# Side-chain choices for a minibinder against a Pseudonocardiaceae polyketide cyclase family protein

The starting design was a 63-residue minibinder with three helices, set against a polyketide cyclase/dehydrase/lipid transport protein from Pseudonocardiaceae (possibly a single domain of it). All structures and outcomes here were computed with a structural model, so they are plausible but untested by experiment.

Target sequence: MSSIQHSVEVDVPVATAYNQWTQFETFPHFADFLHQVLQRTDTQVHGTIDVEGRQHVFEIDLVEQRPDERIVWQTAHGPEHRAVVTFDALDDRHSRVTVGTSVPEAARETAGRLVERGLAGFKRYVESRGRESGAWRGSITSSSTPGGTALPRVSYGPPR

Starting binder: VRVWTEAEAREDVEFLIQSFRRGNIDGKLLLAAILLTYGFFPSDELFRELFRRAQRVIREAEQ

This is the structural model for those sequences.
């Protein structure tokens, strides 16, 4: 297993960057290798890649969410692969988004490129909108009550 | 939750490699599809074999 970490500085407040990241179904707008992302529950996300009409499916569990601070996810079939997304306010109009993950050594370069491209795409997408497309302000913890997951999702308009 | 057999994974990776050889996907998408679909399931040994095979195909195509 190898660790990779990439960051991007975004010309939006930290809450805007965090809120947009909670809109997982918008990811195909800036991660063009993704065909579709569907959020099935507050903690379960389903993604697809389409190659010549054949769908390739992966499942992600959201195991931690702390508003404006971090999101942690892993594969639905094991804890061996986790991605940690952290959010830092640089000032009241600028933020930094950092993705860290562990991958098999053979895949380190490929995974690094995907994360880097995804972060660059996210930056362009969120900066071009003027505001985030929606928000979920709930919390997820592995040992906590599910009370944080009771918060509604809010939409501010269709993705562009 | 989907469970892949070894035979299904091998067949699908061969499909992806042929799509790359036909020029319908690039090497980056070939490797991304394998990583995201098979990177941690069904087995680490199978993933390494299939991923390294795709990397060799890409390298040979670039020569």
């Amino acid at each position: 297993m190898s660790s990779i970490q990439h960051s991007v500085e975004v010309d939006v407040p930290v809450a805007t960057a965090y809120n947009q990241w909670t809109q997982f179904e918008t990811f195909p707008h800036f991660a063009d290798f993704l065909h579709q992302v569907l959020q099935r529950t507050d903690t379960q996300v389903h993604g697809t890649i389409d190659v010549e009409g054949r769908q390739h499916v992966f499942e992600i569990d959201l195991v931690e969410q702390r508003p404006d601070e971090r999101i942690v996810w892993q594969t639905a079939h094991g804890p061996e692969h986790r991605a940690v997304v952290t959010f830092d306010a640089l000032d009241d109009r600028h933020s930094r988004v950092t993705v860290g993950t562990s991958v098999p050594e053979a895949a380190r370069e490929t995974a690094g490129r995907l994360v880097e491209r995804g972060l660059a795409g996210f930056k362009r997408y969120v900066e071009s909108r003027g505001r985030e497309s929606g928000a979920w302000r709930g919390s997820i913890t592995s040992s906590s009550t599910p009370g944080g997951t009771a918060l509604p999702r809010v939409s501010y308009g269709p993705p562009r | 939750v989907r469970v892949w057999t070894e035979a299904e994974a091998r067949e699908d990776v061969e499909f992806l490699i042929q799509s790359f050889r036909r020029g319908n996907i690039d090497g980056k998408l070939l490797l991304a599809a394998i990583l995201l679909t098979y990177g941690f399931f069904p087995s680490d040994e199978l993933f390494r074999e299939l991923f390294r095979r795709a990397q060799r195909v890409i390298r040979e195509a670039e020569q």

The binder's first helix lay across the target's Val51, Glu52, Arg54 and His56. Its second helix met a hydrophobic patch that included the target's Phe33, Ile49 and Phe58, and its third rested against the target helix carrying Ala106, Ala107 and Thr110. Every edit below was made in the binder, on the best design so far.

## The flanking helices

Trial 1 made Q55I in the third helix, where Gln55 hydrogen-bonded to the backbone of the target's Ala106. Predicted binding was essentially unchanged, and glutamine stayed. Isoleucine only grazed Ala106, suggesting that the hydrogen bond contributed little.

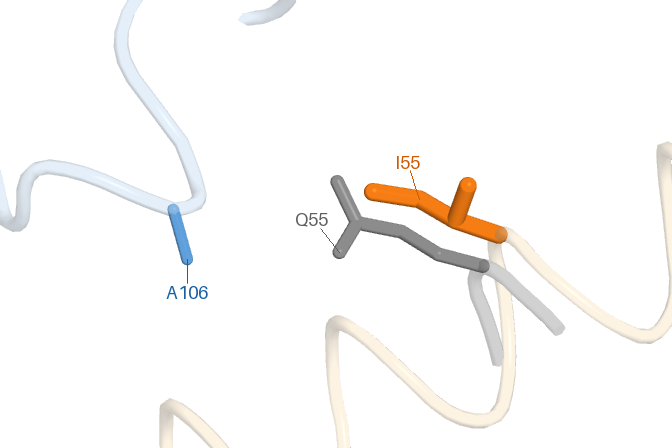
Q55I beside the target's Ala106, with the old side chain in gray, the new one in orange and the target in blue. Each close-up shows one of several predicted models, with close polar atoms joined by dashes; a bond that most other predictions lack is treated as absent in the text.

Trial 2, S19K, replaced a first-helix serine that hydrogen-bonded to the target's Glu52. Predicted binding was sharply reduced. The model could not place the variant reliably, so the cause is uncertain, but lysine may have been too long for the site despite its complementary charge.

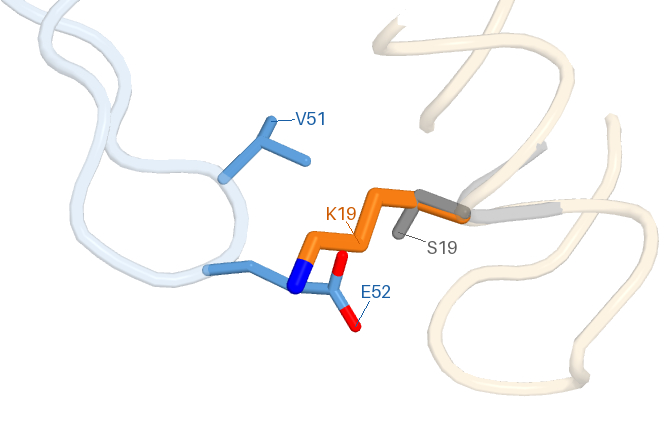
S19K overlaid on the earlier pose, near the target's Val51 and Glu52.

Trial 3 combined E11W and I25F. The binder's Glu11, in the first helix, formed a salt bridge with the target's Arg54, while Ile25 in the following loop touched the target's Val51. The pair was far inferior by the score and gave no dependable placement. Loss of the charge pair or crowding by either aromatic ring could have been responsible.

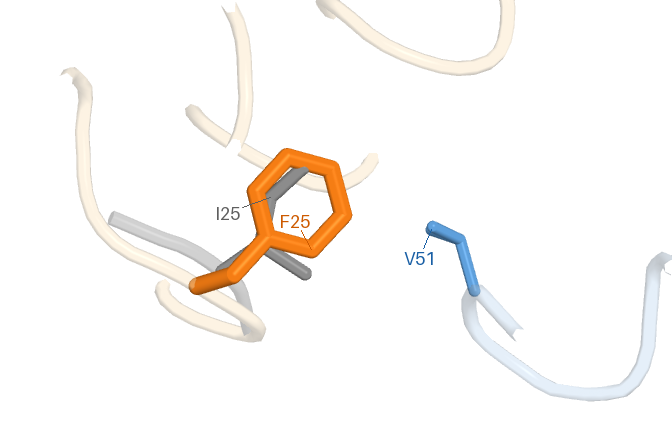
I25F superimposed on the earlier pose, beside the target's Val51.

## The hydrophobic patch and its surroundings

In trial 4, L36M altered a second-helix leucine that sat against the target's Phe33, Ile49 and Phe58. Predicted binding improved, and the edit was carried forward. Methionine touched Ile49 and Phe58 but, in this model, not Phe33. Since it added no partner, the gain may have come from an unbranched, flexible chain fitting the patch more comfortably.

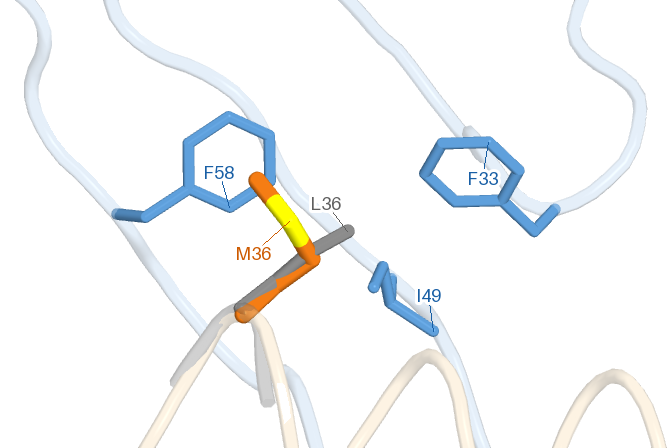
L36M among the target's Phe33, Ile49 and Phe58.

Trial 5 tried R22W on the first-helix arginine that formed a salt bridge with the target's Glu52. A large reduction in predicted binding followed, with no reliable bound arrangement. Tryptophan cannot balance a carboxylate's charge, and its rigid bulk may also have fitted poorly.

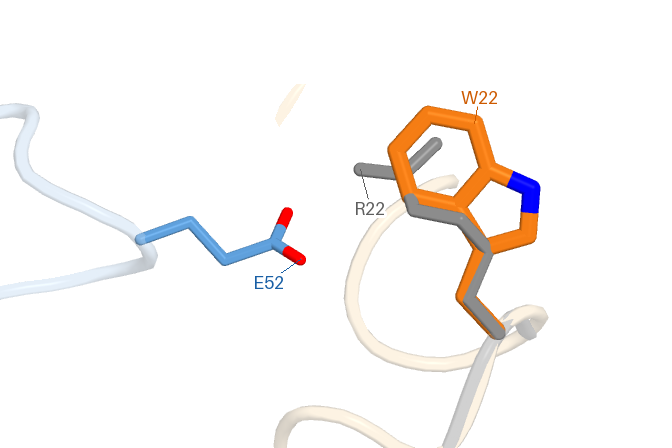
R22W placed on the earlier pose, next to the target's Glu52.

Trial 6 made F47M in the third helix, where Phe47 lay against the target's Pro104 and Ala107. This variant was inferior by the score. Methionine held no consistent contact, and the binder's Leu35 lost the target's Ala111. A broad ring probably covered this surface of small side chains better than a thin chain could.

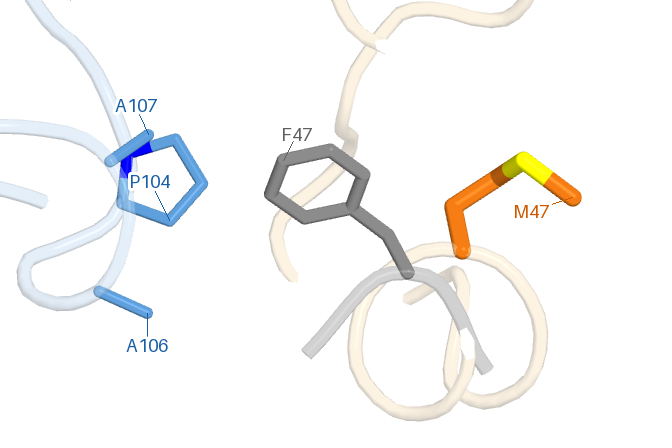
F47M near the target's Pro104, Ala106 and Ala107.

Trial 7 paired F47M with F15D, also replacing the first-helix ring that covered the target's Val51 and Arg54. Predicted binding was greatly reduced, and no trustworthy pose emerged. F47M alone had cost less, which implicates the aspartate. A possible charge pair with Arg54 apparently could not make up for the missing nonpolar surface.

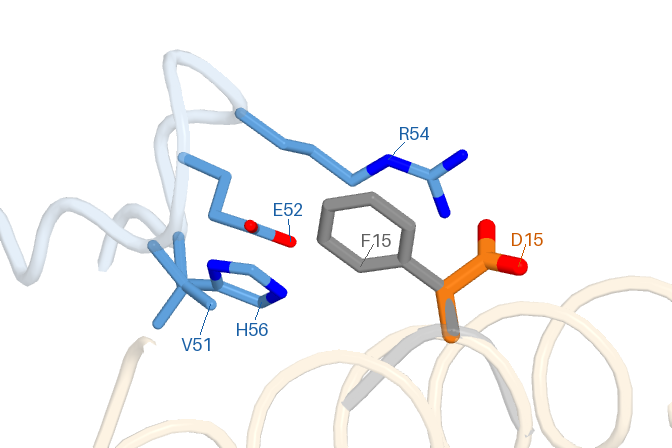
F15D overlaid on the earlier pose, with the target's Val51, Glu52, Arg54 and His56.

## The charged rim

Trial 8, D12S, removed a first-helix aspartate that formed a salt bridge with the target's Arg54 and a hydrogen bond with its His56. The variant was about level by the score and was not kept. Serine hardly reached either residue. Contacts shifted elsewhere, including a new one between the binder's Phe15 and the target's His56, and these may have offset the loss.

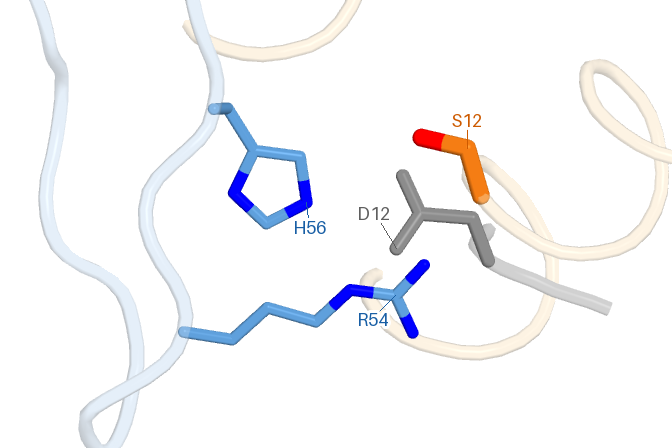
D12S beside the target's Arg54 and His56.

Trial 9 reversed a charge in the second helix with K28E, at a lysine that had no stable target contact. The result was superior by the score and became the best design so far. Glutamate formed salt bridges with the target's Arg113 and Arg117 and touched its Leu114. The edit probably turned repulsion from those arginines into attraction.

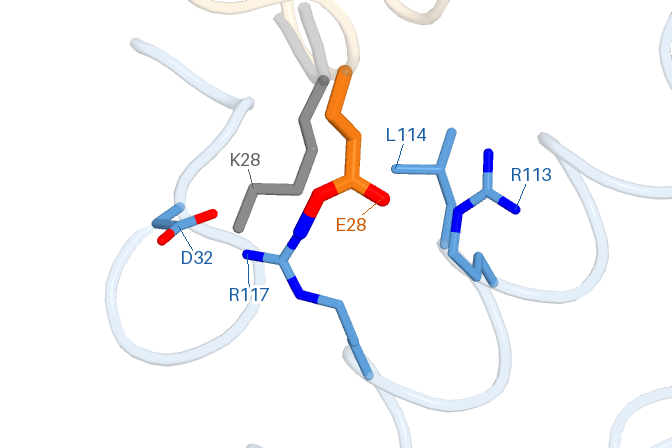
K28E with the target's Asp32, Arg113, Leu114 and Arg117.

In trial 10, N24K changed a loop asparagine that hydrogen-bonded to the target's Glu52. It left predicted binding about the same, so asparagine remained. Lysine lay against Glu52 without forming a salt bridge, a reminder that neighboring opposite charges do not always pair.

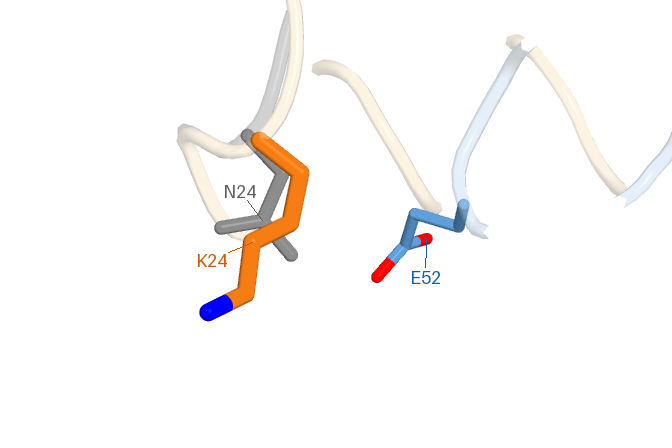
N24K next to the target's Glu52.

## Along the target's strands

Trial 11 made F40R at the end of the second helix, where Phe40 touched the target's Thr75, His77 and His81. Predicted binding improved, and arginine was retained. It hydrogen-bonded to the backbone of the target's Val57, while the binder's Val1 gained contacts with the target's Val57 and Glu59, and the binder's Val3 with the target's His77. Both the new bond and the better-seated N-terminus may have helped.

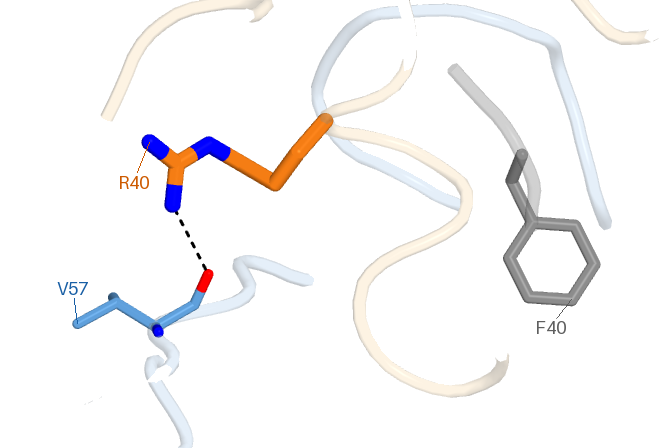
F40R near the target's Val57, with the old binder overlaid on the new pose.

Trial 12 combined V1M and D12S. The binder's Val1 touched the target's Val57 and Glu59 and hydrogen-bonded through its backbone to Glu59 and His77, while the binder's Asp12 still engaged the target's Arg54 and His56. Predicted binding was effectively unchanged, and neither edit was adopted. Methionine reproduced valine's contacts, as might be expected where the backbone does much of the work, and serine again made only glancing contact.

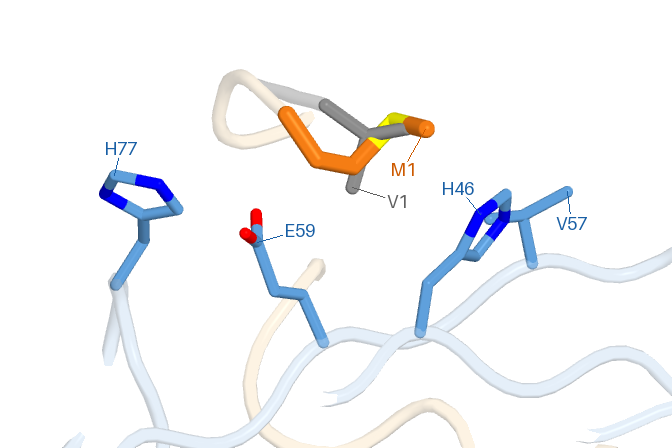
V1M with the target's His46, Val57, Glu59 and His77.

## Packing and backbone contacts around the site

Trial 13, F51I, replaced a third-helix ring spanning the target's Ala106, Ala107 and Thr110. Predicted binding was reduced. Isoleucine reached only Ala107, so hydrophobicity alone seemed insufficient without the reach of phenylalanine.

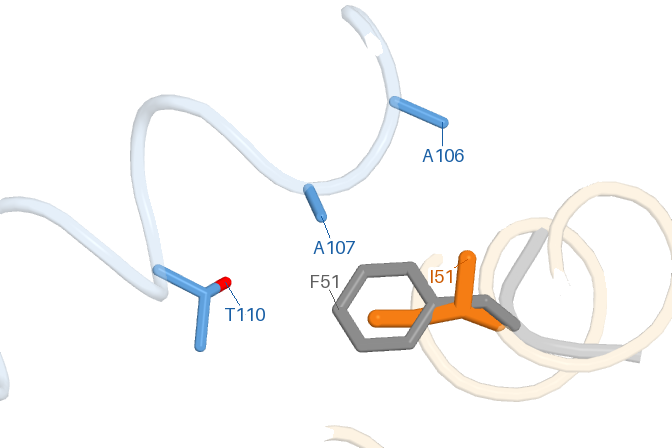
F51I against the target's Ala106, Ala107 and Thr110.

Trial 14 made R40V, changing the arginine that bonded to the backbone of the target's Val57. Valine proved inferior by the score. It scarcely met Val57, and second-helix contacts with the target's Phe33 and Ile49 disappeared. Arginine had now outranked both a large and a small hydrophobic residue, which points to the value of a long hydrogen-bond donor here.

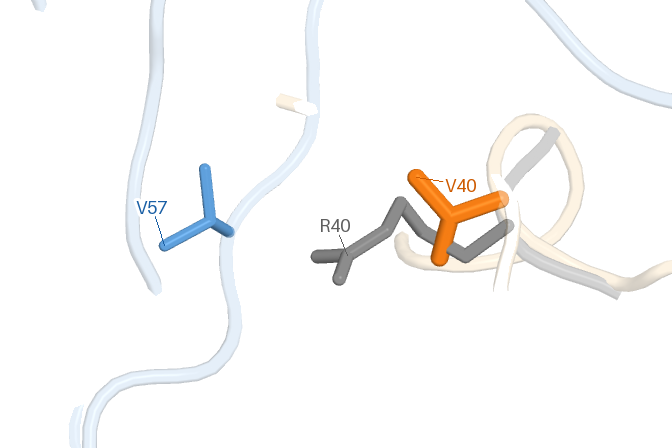
R40V beside the target's Val57.

Trial 15 put L16H and S19K together in the first helix. Leucine had touched the target's Val51 and His56, and serine had bonded to its Glu52. The combination reduced predicted binding. Histidine kept only Val51, lysine brushed Glu52, and the binder's Arg22 lost its salt bridge while its Phe15 lost some packing. The drop was milder than with S19K alone, but the surrounding design had changed, so histidine cannot be credited with a rescue.

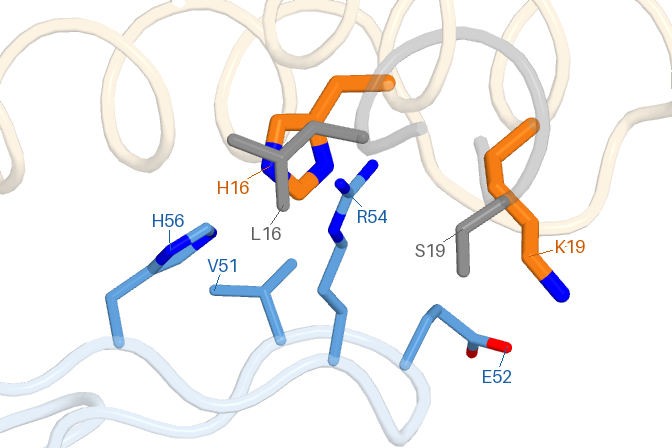
L16H and S19K with the target's Val51, Glu52, Arg54 and His56.

In trial 16, G39Q added a side chain to a second-helix glycine whose backbone hydrogen-bonded to that of the target's Gly78. The variant was far inferior by the score, and its position on the target was unresolved. Such a close approach between backbones probably left no room for glutamine, or required a conformation that favors glycine.

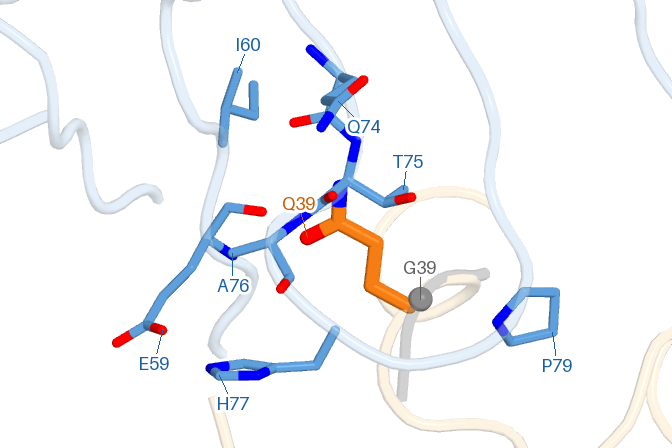
G39Q overlaid on the earlier pose, among target residues including Thr75, Ala76, His77 and Pro79.

Trial 17 joined D12T with R48Q. The binder's Asp12 paired with the target's Arg54 and His56, and its third-helix Arg48 touched the target's Pro104. Predicted binding improved, and both edits were carried forward. Threonine hydrogen-bonded to Arg54, while glutamine kept Pro104, touched the target's Ala106 and bonded to its backbone. That added contact is a plausible explanation, but neither edit was tested alone.

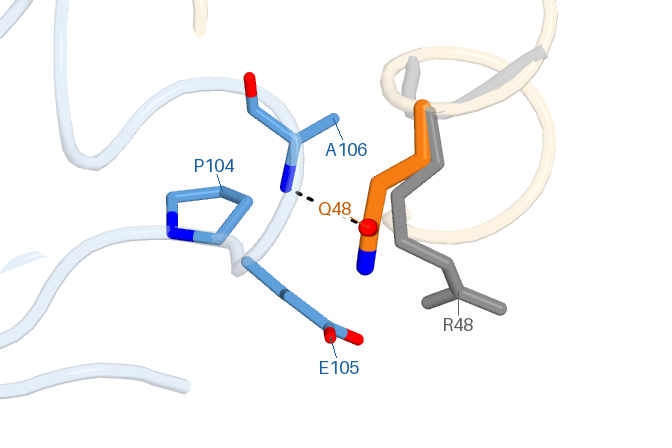
R48Q near the target's Pro104, Glu105 and Ala106.

Trial 18 tried F15H on the ring that now lay over the target's Val51, Arg54 and His56. There was no clear change in predicted binding, and phenylalanine stayed. Histidine touched only Arg54. Set beside the aspartate variant, this suggests that a flat ring could suffice even when more polar.

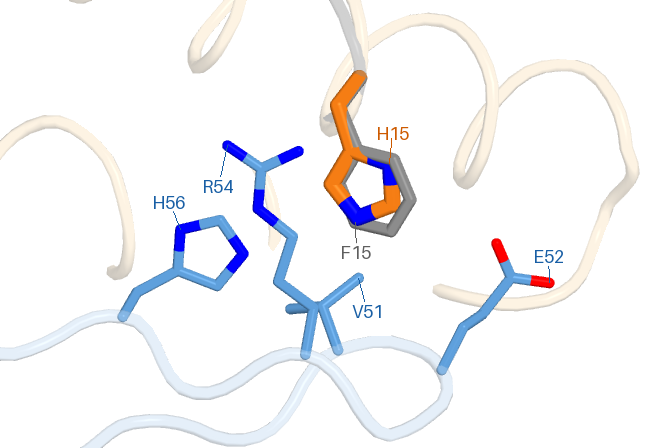
F15H with the target's Val51, Glu52, Arg54 and His56.

Trial 19, V3L, lengthened a valine in the N-terminal loop that touched the target's His77. The two designs were comparable by the score, so valine remained. Leucine reached the target's His77 and Gly78, but the binder's Gly39 lost its backbone bond to Gly78, perhaps canceling any benefit.

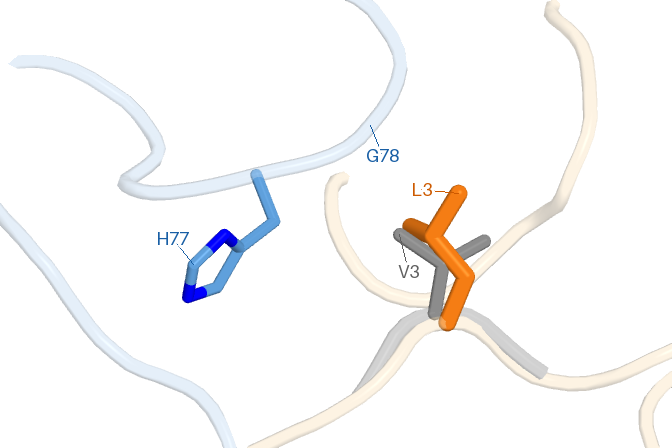
V3L beside the target's His77 and Gly78.

## The interface as a whole

The best design overall carried D12T, K28E, L36M, F40R and R48Q. It was far superior to the start by the score, and its interface was predicted with confidence.

Final binder: VRVWTEAEARETVEFLIQSFRRGNIDGELLLAAILMTYGRFPSDELFQELFRRAQRVIREAEQ

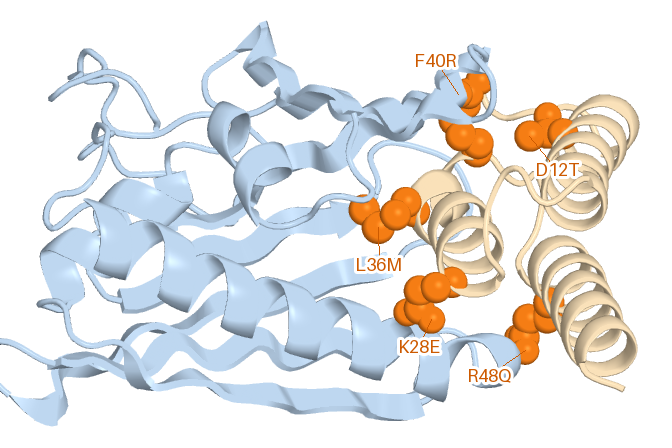
The final complex, with the target in pale blue, the binder in pale orange and side chains that differ from the start as orange spheres.

The predictions favored a hydrophobic center, with a flexible Met36 on the target's Phe33, Ile49 and Phe58, and the binder's aromatic Phe47 and Phe51 covering the target surface from Pro104 to Thr110. Around this, they favored an acidic residue at binder position 28 facing the target's Arg113 and Arg117, arginine at 22 facing its Glu52, and a long hydrogen-bond donor at 40 reaching the backbone of its Val57.

The binder's Ser19 and Gly39 were best left small, and position 15 suited a ring. Support for its Glu11, Thr12, Leu16, Ile25 and Gln48 came only from paired edits, while positions 1, 3, 24 and 55 tolerated the replacements tried, as did 12 with serine. The changes to avoid, by these predictions, were long side chains at 19 or 39, a negative charge at 15, hydrophobic replacements for the arginines at 22 and 40, and trading the rings at 47 and 51 for slimmer side chains.